Scientist: Which surface of the target, a Bacillota dephospho-CoA kinase, does this nanobody cover? Numbering is sequential along each chain.

The target sequence is: MKQNNCKIIGLTGGIATGKSTVTNFLIEKGYKVIDADKIARKVVEVGYPAYKQIVKEFGVEILNKDLTIDRAKLGSIVFNDEGKRKKLNSIVHPRVFQEISNLILSYCENQRIVFLDVPLLIEELDLFKKYNIDIDEIWLVYTDEEKQIERLIQRDNFTYEEAEKRIRSQLPMKIKKKYADRIIDNNRNIKELKNTVNNIINRFE

The starting nanobody is: QVQLVESGGGLVQAGGSLRLSCAASGSSIEDTIVGWYRQAPGKQRELVAAIITEELFFYADSVKGRFTLSRDNAKNTVYLQMNSLKPEDTAVYYCNVPDGKNYWGQGTQVTVSS

Computed backbone of the complex, before any changes:
Amino acid sequence: MKQNNCKIIGLTGGIATGKSTVTNFLIEKGYKVIDADKIARKVVEVGYPAYKQIVKEFGVEILNKDLTIDRAKLGSIVFNDEGKRKKLNSIVHPRVFQEISNLILSYCENQRIVFLDVPLLIEELDLFKKYNIDIDEIWLVYTDEEKQIERLIQRDNFTYEEAEKRIRSQLPMKIKKKYADRIIDNNRNIKELKNTVNNIINRFE
Amino acid sequence: QVQLVESGGGLVQAGGSLRLSCAASGSSIEDTIVGWYRQAPGKQRELVAAIITEELFFYADSVKGRFTLSRDNAKNTVYLQMNSLKPEDTAVYYCNVPDGKNYWGQGTQVTVSS
């Protein structure tokens, strides 16, 4: 249950759109940002209940030499097997969403805005609804597809074909725009990006 | 808080056997992950074997078929049975419990001579 007067802003983007730059700037300004990816990694750390369930389900072959889970190997196992993917999600999702809920309640005690950073928020809206996470607005960090490709090639050493494949594994940015309540345009420089974020926050508040 | 004490190390000829014990006090380790690591001089510490659950065990390739884990919950103790020992098994062996924080014993020396 969400507290009155606290707004939950879902922050999302696409591959190489610069979402991390926006989240770092929000933290710098003093806002609370819940990082869904970090939570997902935390709940499966060695010794946590989800870790034991995952190893029981998928075997010790998915472990690195330090007992941590080899995420790439587990990913490849579940990529081609819908049943195994559903099983993994049934173990992990309840714990991730409980932690998100706990952080929302905690931060909303003394904050009027809390940001929830979810890379695939739009793709996973039904999941957030299932776990009763009420998101008041969706803010999309946006770039043109050409800019996404350029950044993947230049910054991440992808070939053009690899970059194109990666972008097409997600919803197109123009489709994501239809779900967003506010657009944080990142087609220019970092100074312009920060100005855009400041303007959006000022209008929202 | 858990305290861990390893015992059972010593000098043994190649082909011989040793049984290491990891006795815990302060807290039960019945439901915890318990690992055995070893460190030879000048080498990095490496995972040798671990109890993940009561039915799931991890063994490094270098020790599979030679080392066996077991647990005695009444004694709050985990055992590492080491058979067919080789000179390259020579190391200090450490017991580990990764329960929010890593708990380590002080280690027990195993020396395998030819």

Colleague: It covers a patch of helices and loops where hydrophobic side chains lie among lysines, including the target's V46, Y51, K52, V55, K65 and L67. The structures are computed, so every binding effect is a prediction rather than a measurement.

Scientist: Each trial alters the best nanobody so far, the parent sequence, and is compared with it. In CDR1, I33 rests on target Y51 and K52; in CDR2, A50 meets target L67 and I52 meets target V55. Does I33V+A50E+I52L cost us any binding?

Colleague: Yes, predicted binding falls sharply, and no reliable pose emerges. Placing glutamate's charge against a leucine may be costly, but the three effects cannot be separated.

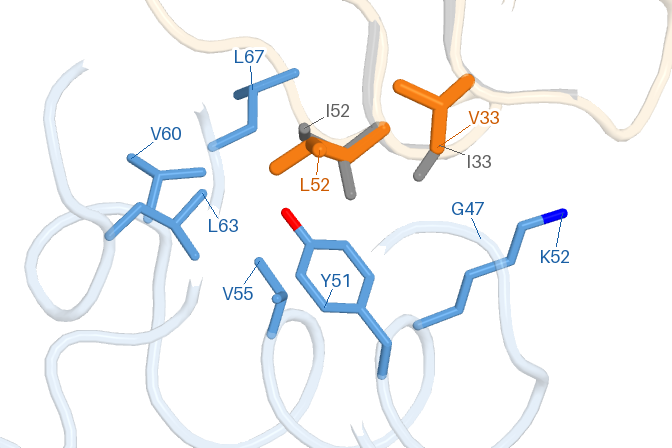
I52L and I33V overlaid on the parent's pose near target Y51, V55 and L67, with old side chains gray, new ones orange and target residues blue. The close-ups each come from a single predicted structure, whose polar contacts are dashed; the description keeps to bonds found in a majority of the models.

Scientist: How would you classify I33Y alone, at that same contact with target Y51 and K52: binding increased, decreased or unchanged?

Colleague: Greatly decreased in the prediction, with no dependable placement of the nanobody. The tyrosine ring is probably too bulky here.

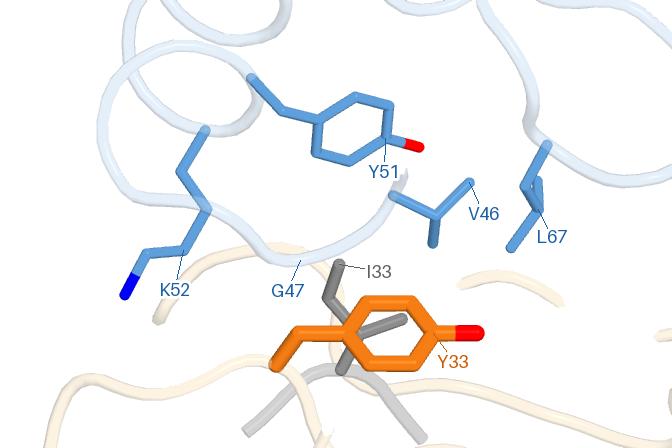
I33Y beside target V46, Y51 and K52.

Scientist: What does A50W+L56R do to binding? These CDR2 residues lie against target L67 and V55, respectively.

Colleague: It weakens predicted binding severely and leaves the pose uncertain. Tryptophan may overfill alanine's space, and the target's lysines may repel arginine.

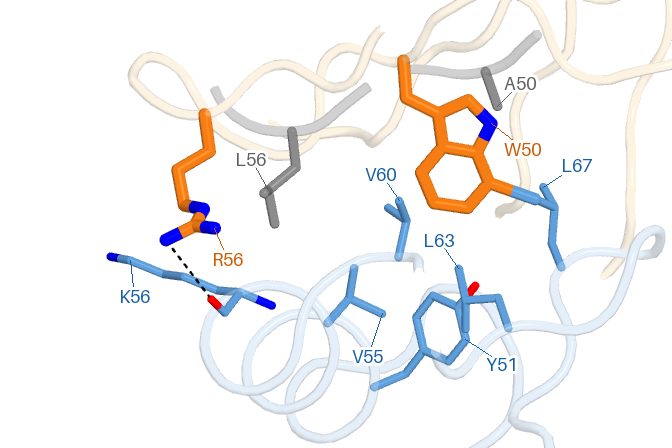
L56R and A50W with target V55, K56 and L67.

Scientist: Does L56V, shortening the side chain that touches target V55, cost us anything?

Colleague: No, it gains predicted binding and becomes the parent sequence. Binder V56 sits against target K56, which also forms a salt bridge with binder E55. The shorter side chain may let those opposite charges approach.

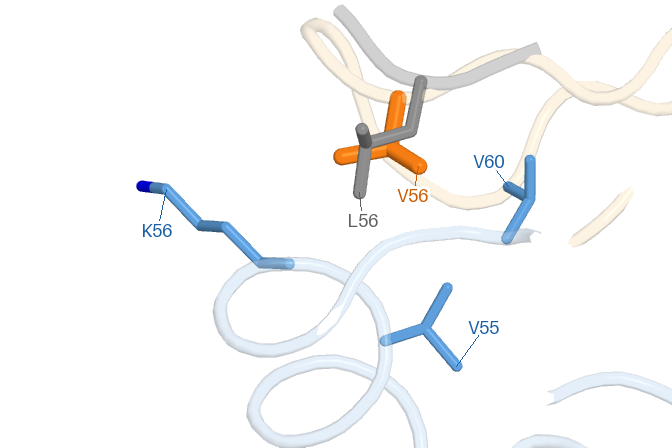
L56V with target V55, K56 and V60.

Scientist: T32 in CDR1 only grazes target K52, while binder I52 contacts target V55. How would you classify T32N+I52L?

Colleague: Predicted binding is greatly decreased. Binder N32 has no lasting contact. Binder L52 keeps target V55 and, along with binder F58, reaches target L67. However, binder V56 shifts from target K56 to V55, the salt bridge breaks, and binder P98 leaves target V46. The altered shape may pull the interface out of register.

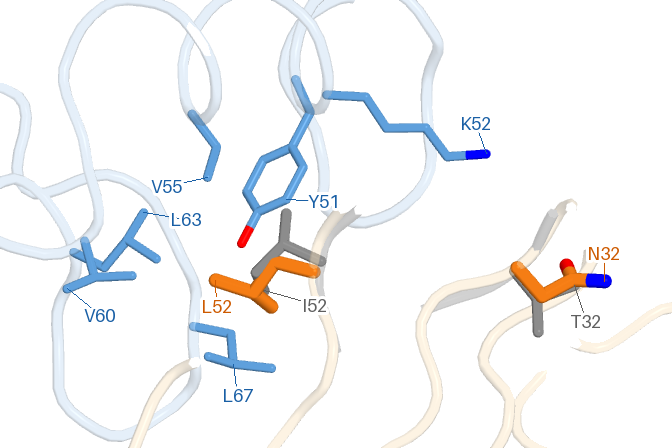
I52L and T32N with target K52, V55 and L67.

Scientist: What does E30S+V56L+K101P do? Binder V56 leans on target K56, while E30 in CDR1 and K101 in CDR3 have no stable partners.

Colleague: It weakens modelled binding. Binder S30 and P101 also lack partners. The restored leucine touches target V55, K56 and V60, yet the salt bridge disappears. That fits a preference for valine, although the other substitutions may contribute.

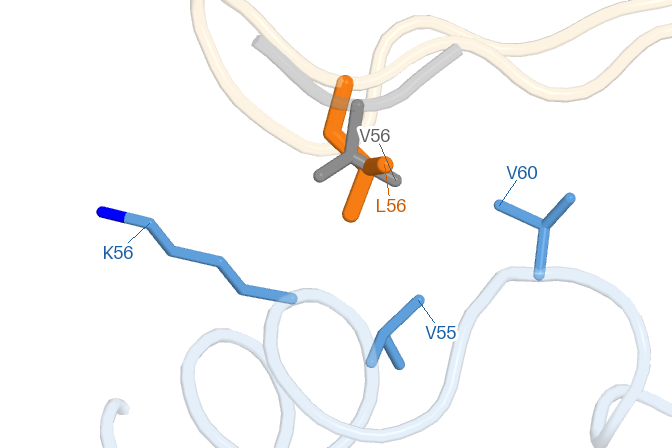
V56L beside target V55, K56 and V60.

Scientist: In this parent sequence, I33 lies against target V46, G47 and Y51, and F58 in CDR2 covers target V60. Does I33N+F58L cost us anything?

Colleague: Yes, much of the predicted binding is lost, with no trustworthy pose. Polar asparagine probably suits this largely nonpolar spot poorly, though losing the phenylalanine could also matter.

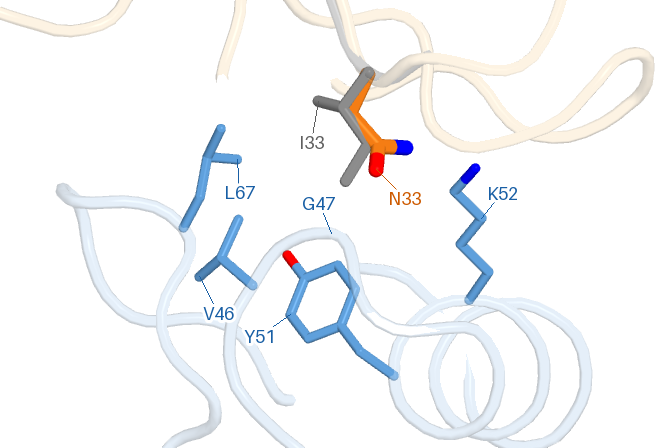
I33N overlaid on the parent's pose near target V46, G47 and Y51.

Scientist: D99 in CDR3 has no persistent target contact. How would you classify D99Q?

Colleague: Predicted binding is essentially unchanged, so the parent sequence stays. Glutamine finds no steady partner either, which may be why removing the charge matters little.

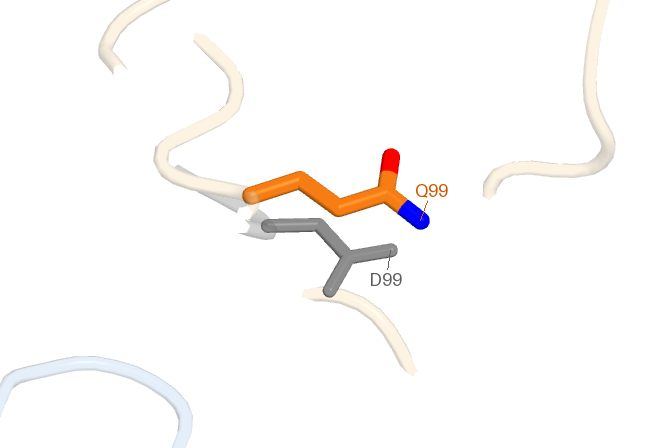
D99Q, with no target residue close enough to draw.

Scientist: The backbone of D31 in CDR1 hydrogen-bonds to target K52, binder A50 meets target L67, and P98 in CDR3 rests on target V46. What does D31N+A50G+P98D do?

Colleague: It weakens computed binding drastically, and no convincing pose remains. Glycine and aspartate both remove nonpolar surface, a likelier cause than D31N, since asparagine can offer the same backbone bond.

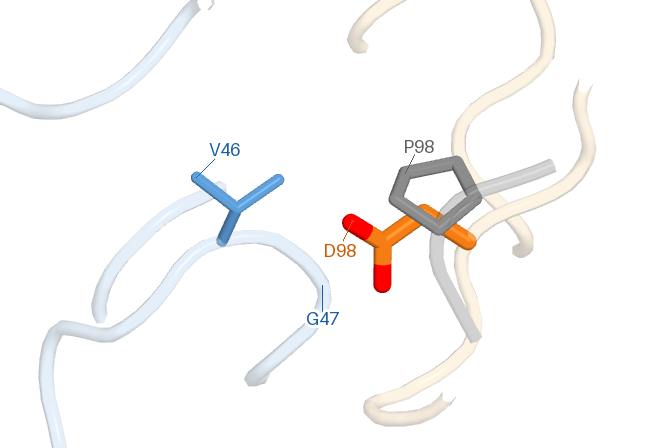
P98D with target V46 and G47.

Scientist: Does I33V+F57K cost us anything? Binder I33 contacts target V46, G47 and Y51, while F57 in CDR2 just brushes target V60.

Colleague: No, predicted binding improves, and both substitutions enter the parent sequence. Binder V33 keeps only target V46, and binder K57 still just brushes target V60, so the contacts don't explain the gain. Valine is evidently tolerated here, which suggests that A50E or I52L drives the loss in the first trial.

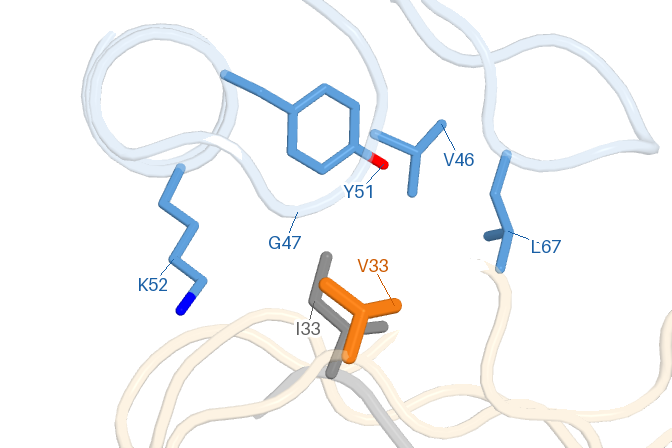
I33V with target V46, G47 and Y51.

Scientist: Binder D99 now skims target V46 and G47. Is binding increased, decreased or unchanged with D99N?

Colleague: About unchanged in the prediction, and the substitution is not kept. Asparagine skims the same residues, again suggesting that this charge is unimportant.

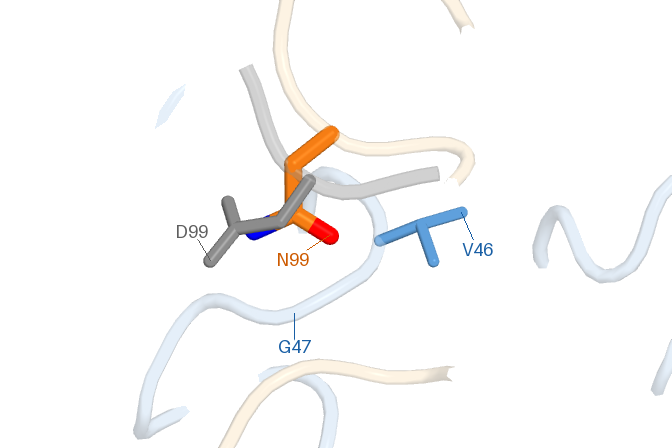
D99N beside target V46 and G47.

Scientist: What does T32Q+E55W do? Binder T32 lightly touches target K52, and E55 in CDR2 now only grazes target K56.

Colleague: It weakens predicted binding greatly, leaving no reliable pose. The glutamate may still help by attracting the target's lysines, or the larger replacements may not fit.

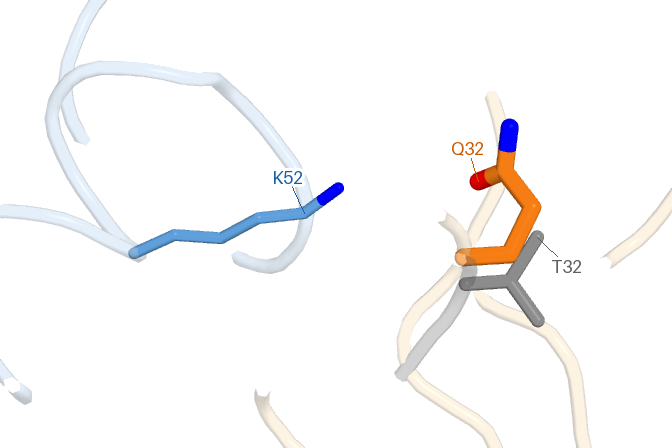
T32Q beside target K52.

Scientist: Binder V33 sits on target V46, T53 in CDR2 sits on target K52, and binder E55 grazes target K56. Is there a cost to V33T+T53W+E55Y?

Colleague: Yes, a large predicted loss, with the pose unresolved. Threonine brings a hydroxyl to a nonpolar contact, while the aromatic rings add bulk and one replaces a negative charge. Any of these could be responsible.

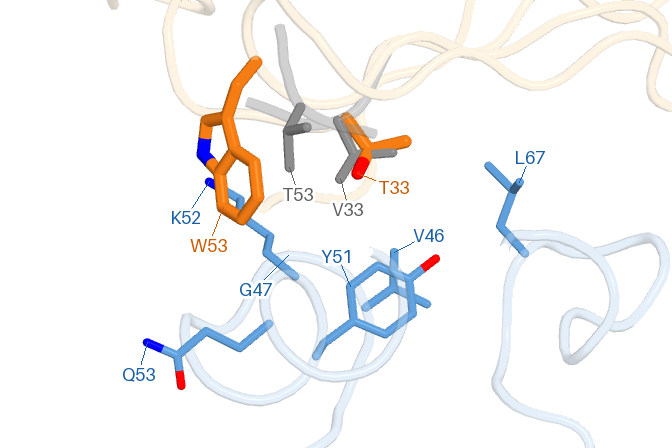
V33T and T53W overlaid on the parent's pose near target V46, Y51 and K52.

Scientist: How would you classify F58K+D99Q+K101R? Binder F58 covers target V60, binder D99 skims target V46 and G47, and binder K101 has no steady partner.

Colleague: Predicted binding is increased, and all three join the parent sequence. Binder K58 lies along target V60 and hydrogen-bonds to its backbone, binder Q99 settles onto target V46 and G47, and binder R101 remains unengaged. Lysine's hydrocarbon stem and charged tip plausibly suit that double role. D99Q alone is neutral in an earlier background, but no single substitution can take the credit here.

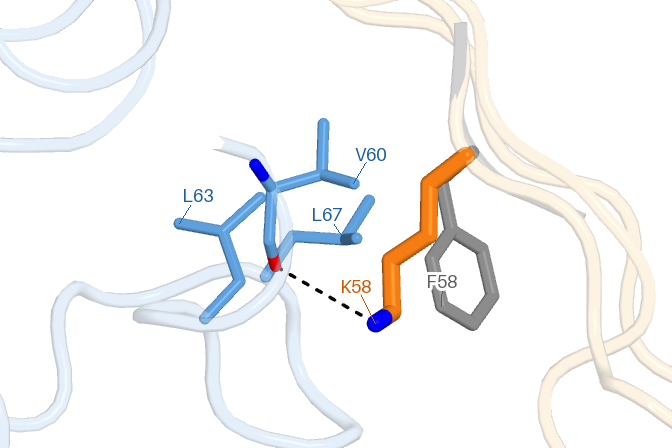
F58K with target V60, L63 and L67.

Scientist: What does V56W+P98F+Q99F do? Binder V56 contacts target K56, binder P98 meets target V46, and binder Q99 meets target V46 and G47.

Colleague: It weakens modelled binding severely, and the nanobody has no credible placement. Three large rings probably crowd contacts that smaller residues already fill.

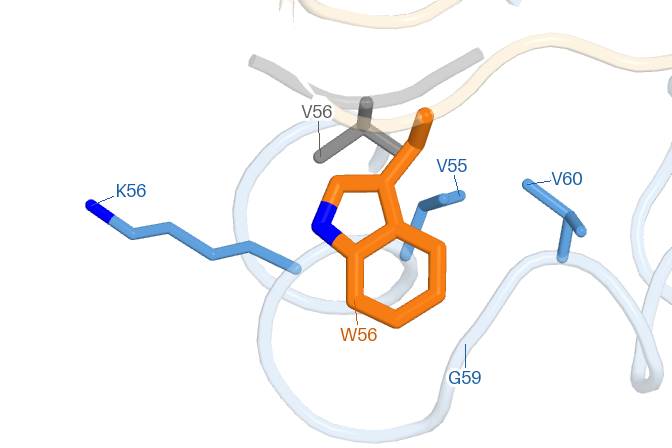
V56W with target V55, K56 and V60.

Scientist: Binder I52 now nestles against target V55 and L63, with binder Q99 on target V46 and G47. Does I52L+Q99S cost us anything?

Colleague: Yes, predicted binding drops steeply. Binder L52 spreads across target V55, V60, L63 and L67, while binder S99 hardly reaches target V46 and G47. Touching more residues need not mean fitting better: leucine's different branching, serine's shorter reach or both may hurt.

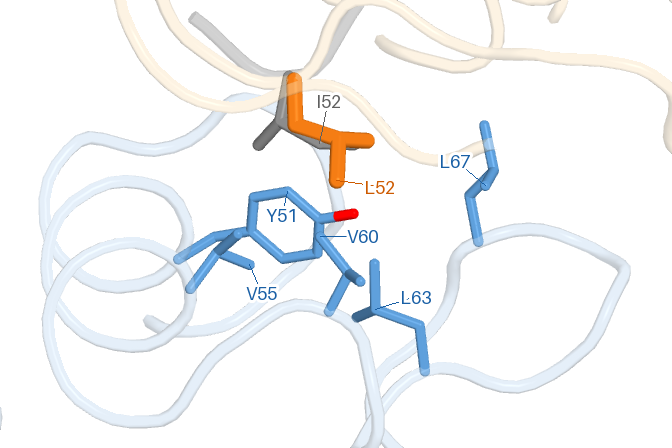
I52L with target V55, V60, L63 and L67.

Scientist: G35 in CDR1 grazes target L67, binder V56 rests on target K56, and binder K57 brushes target V60. How would you classify G35P+V56I+K57R?

Colleague: Predicted binding is greatly decreased. Binder P35 presses on target L67, binder I56 meets target V55 and K56, and binder R57 still brushes target V60. Binder V33 gains target G47, while binder I52 and K58 move onto target L67, giving up L63 and V60, respectively. Framework Y37 loses its hydrogen bond to the backbone of target K65. Proline may distort the strand leading to Y37, though its effect is not isolated.

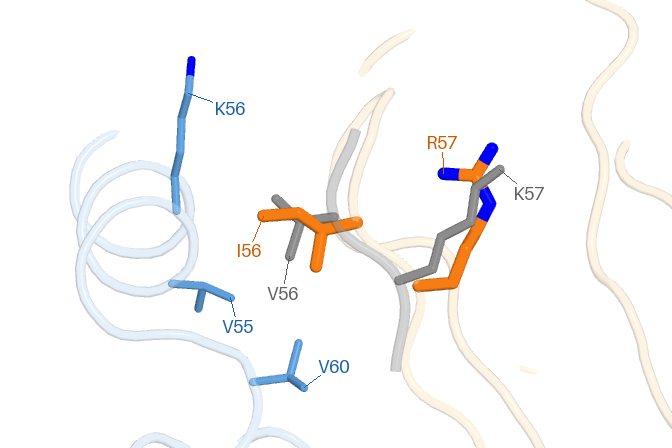
V56I and K57R with target V55, K56 and V60.

Scientist: Which design is best overall?

Colleague: The one carrying I33V+L56V+F57K+F58K+D99Q+K101R. Its predicted binding is far better than the starting nanobody's, with moderate confidence in the modelled interface.

Its sequence is: QVQLVESGGGLVQAGGSLRLSCAASGSSIEDTVVGWYRQAPGKQRELVAAIITEEVKKYADSVKGRFTLSRDNAKNTVYLQMNSLKPEDTAVYYCNVPQGRNYWGQGTQVTVSS

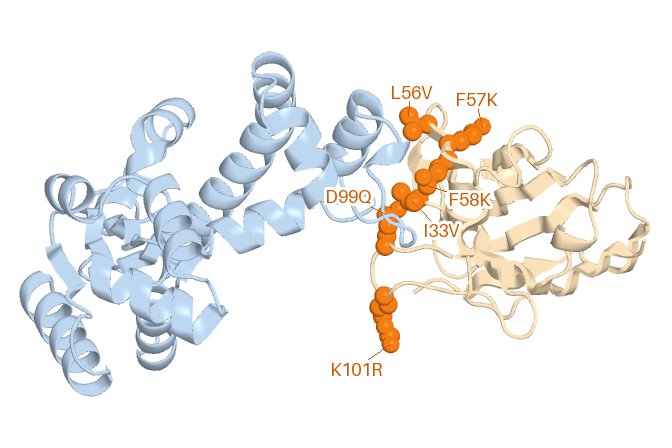
The whole final complex, with the target pale blue, the binder pale orange and side chains that differ from the start as orange spheres.

Scientist: So what does this target want from a binder?

Colleague: The predictions favor compact nonpolar side chains on its hydrophobic residues: binder V33 and P98 on target V46, binder A50 and framework L47 on target L67, and binder I52 on target V55 and L63. Against target K56, they favor valine over leucine at binder position 56, the only gain traced to a single substitution.

Around that core, they favor polar residues that can also pack: binder T53 on target K52, binder Q99 on target V46 and G47, and binder K58 on target V60, with a hydrogen bond to its backbone. Further hydrogen bonds link the binder's D31 backbone to target K52, and binder Y37 to the target's K65 backbone.

They disfavor tyrosine at binder position 33. With less certainty, because these substitutions come in combinations, they also argue against new large rings elsewhere in the interface, polar or charged residues at binder positions 33, 50 and 98, proline at 35, and even the conservative I52L.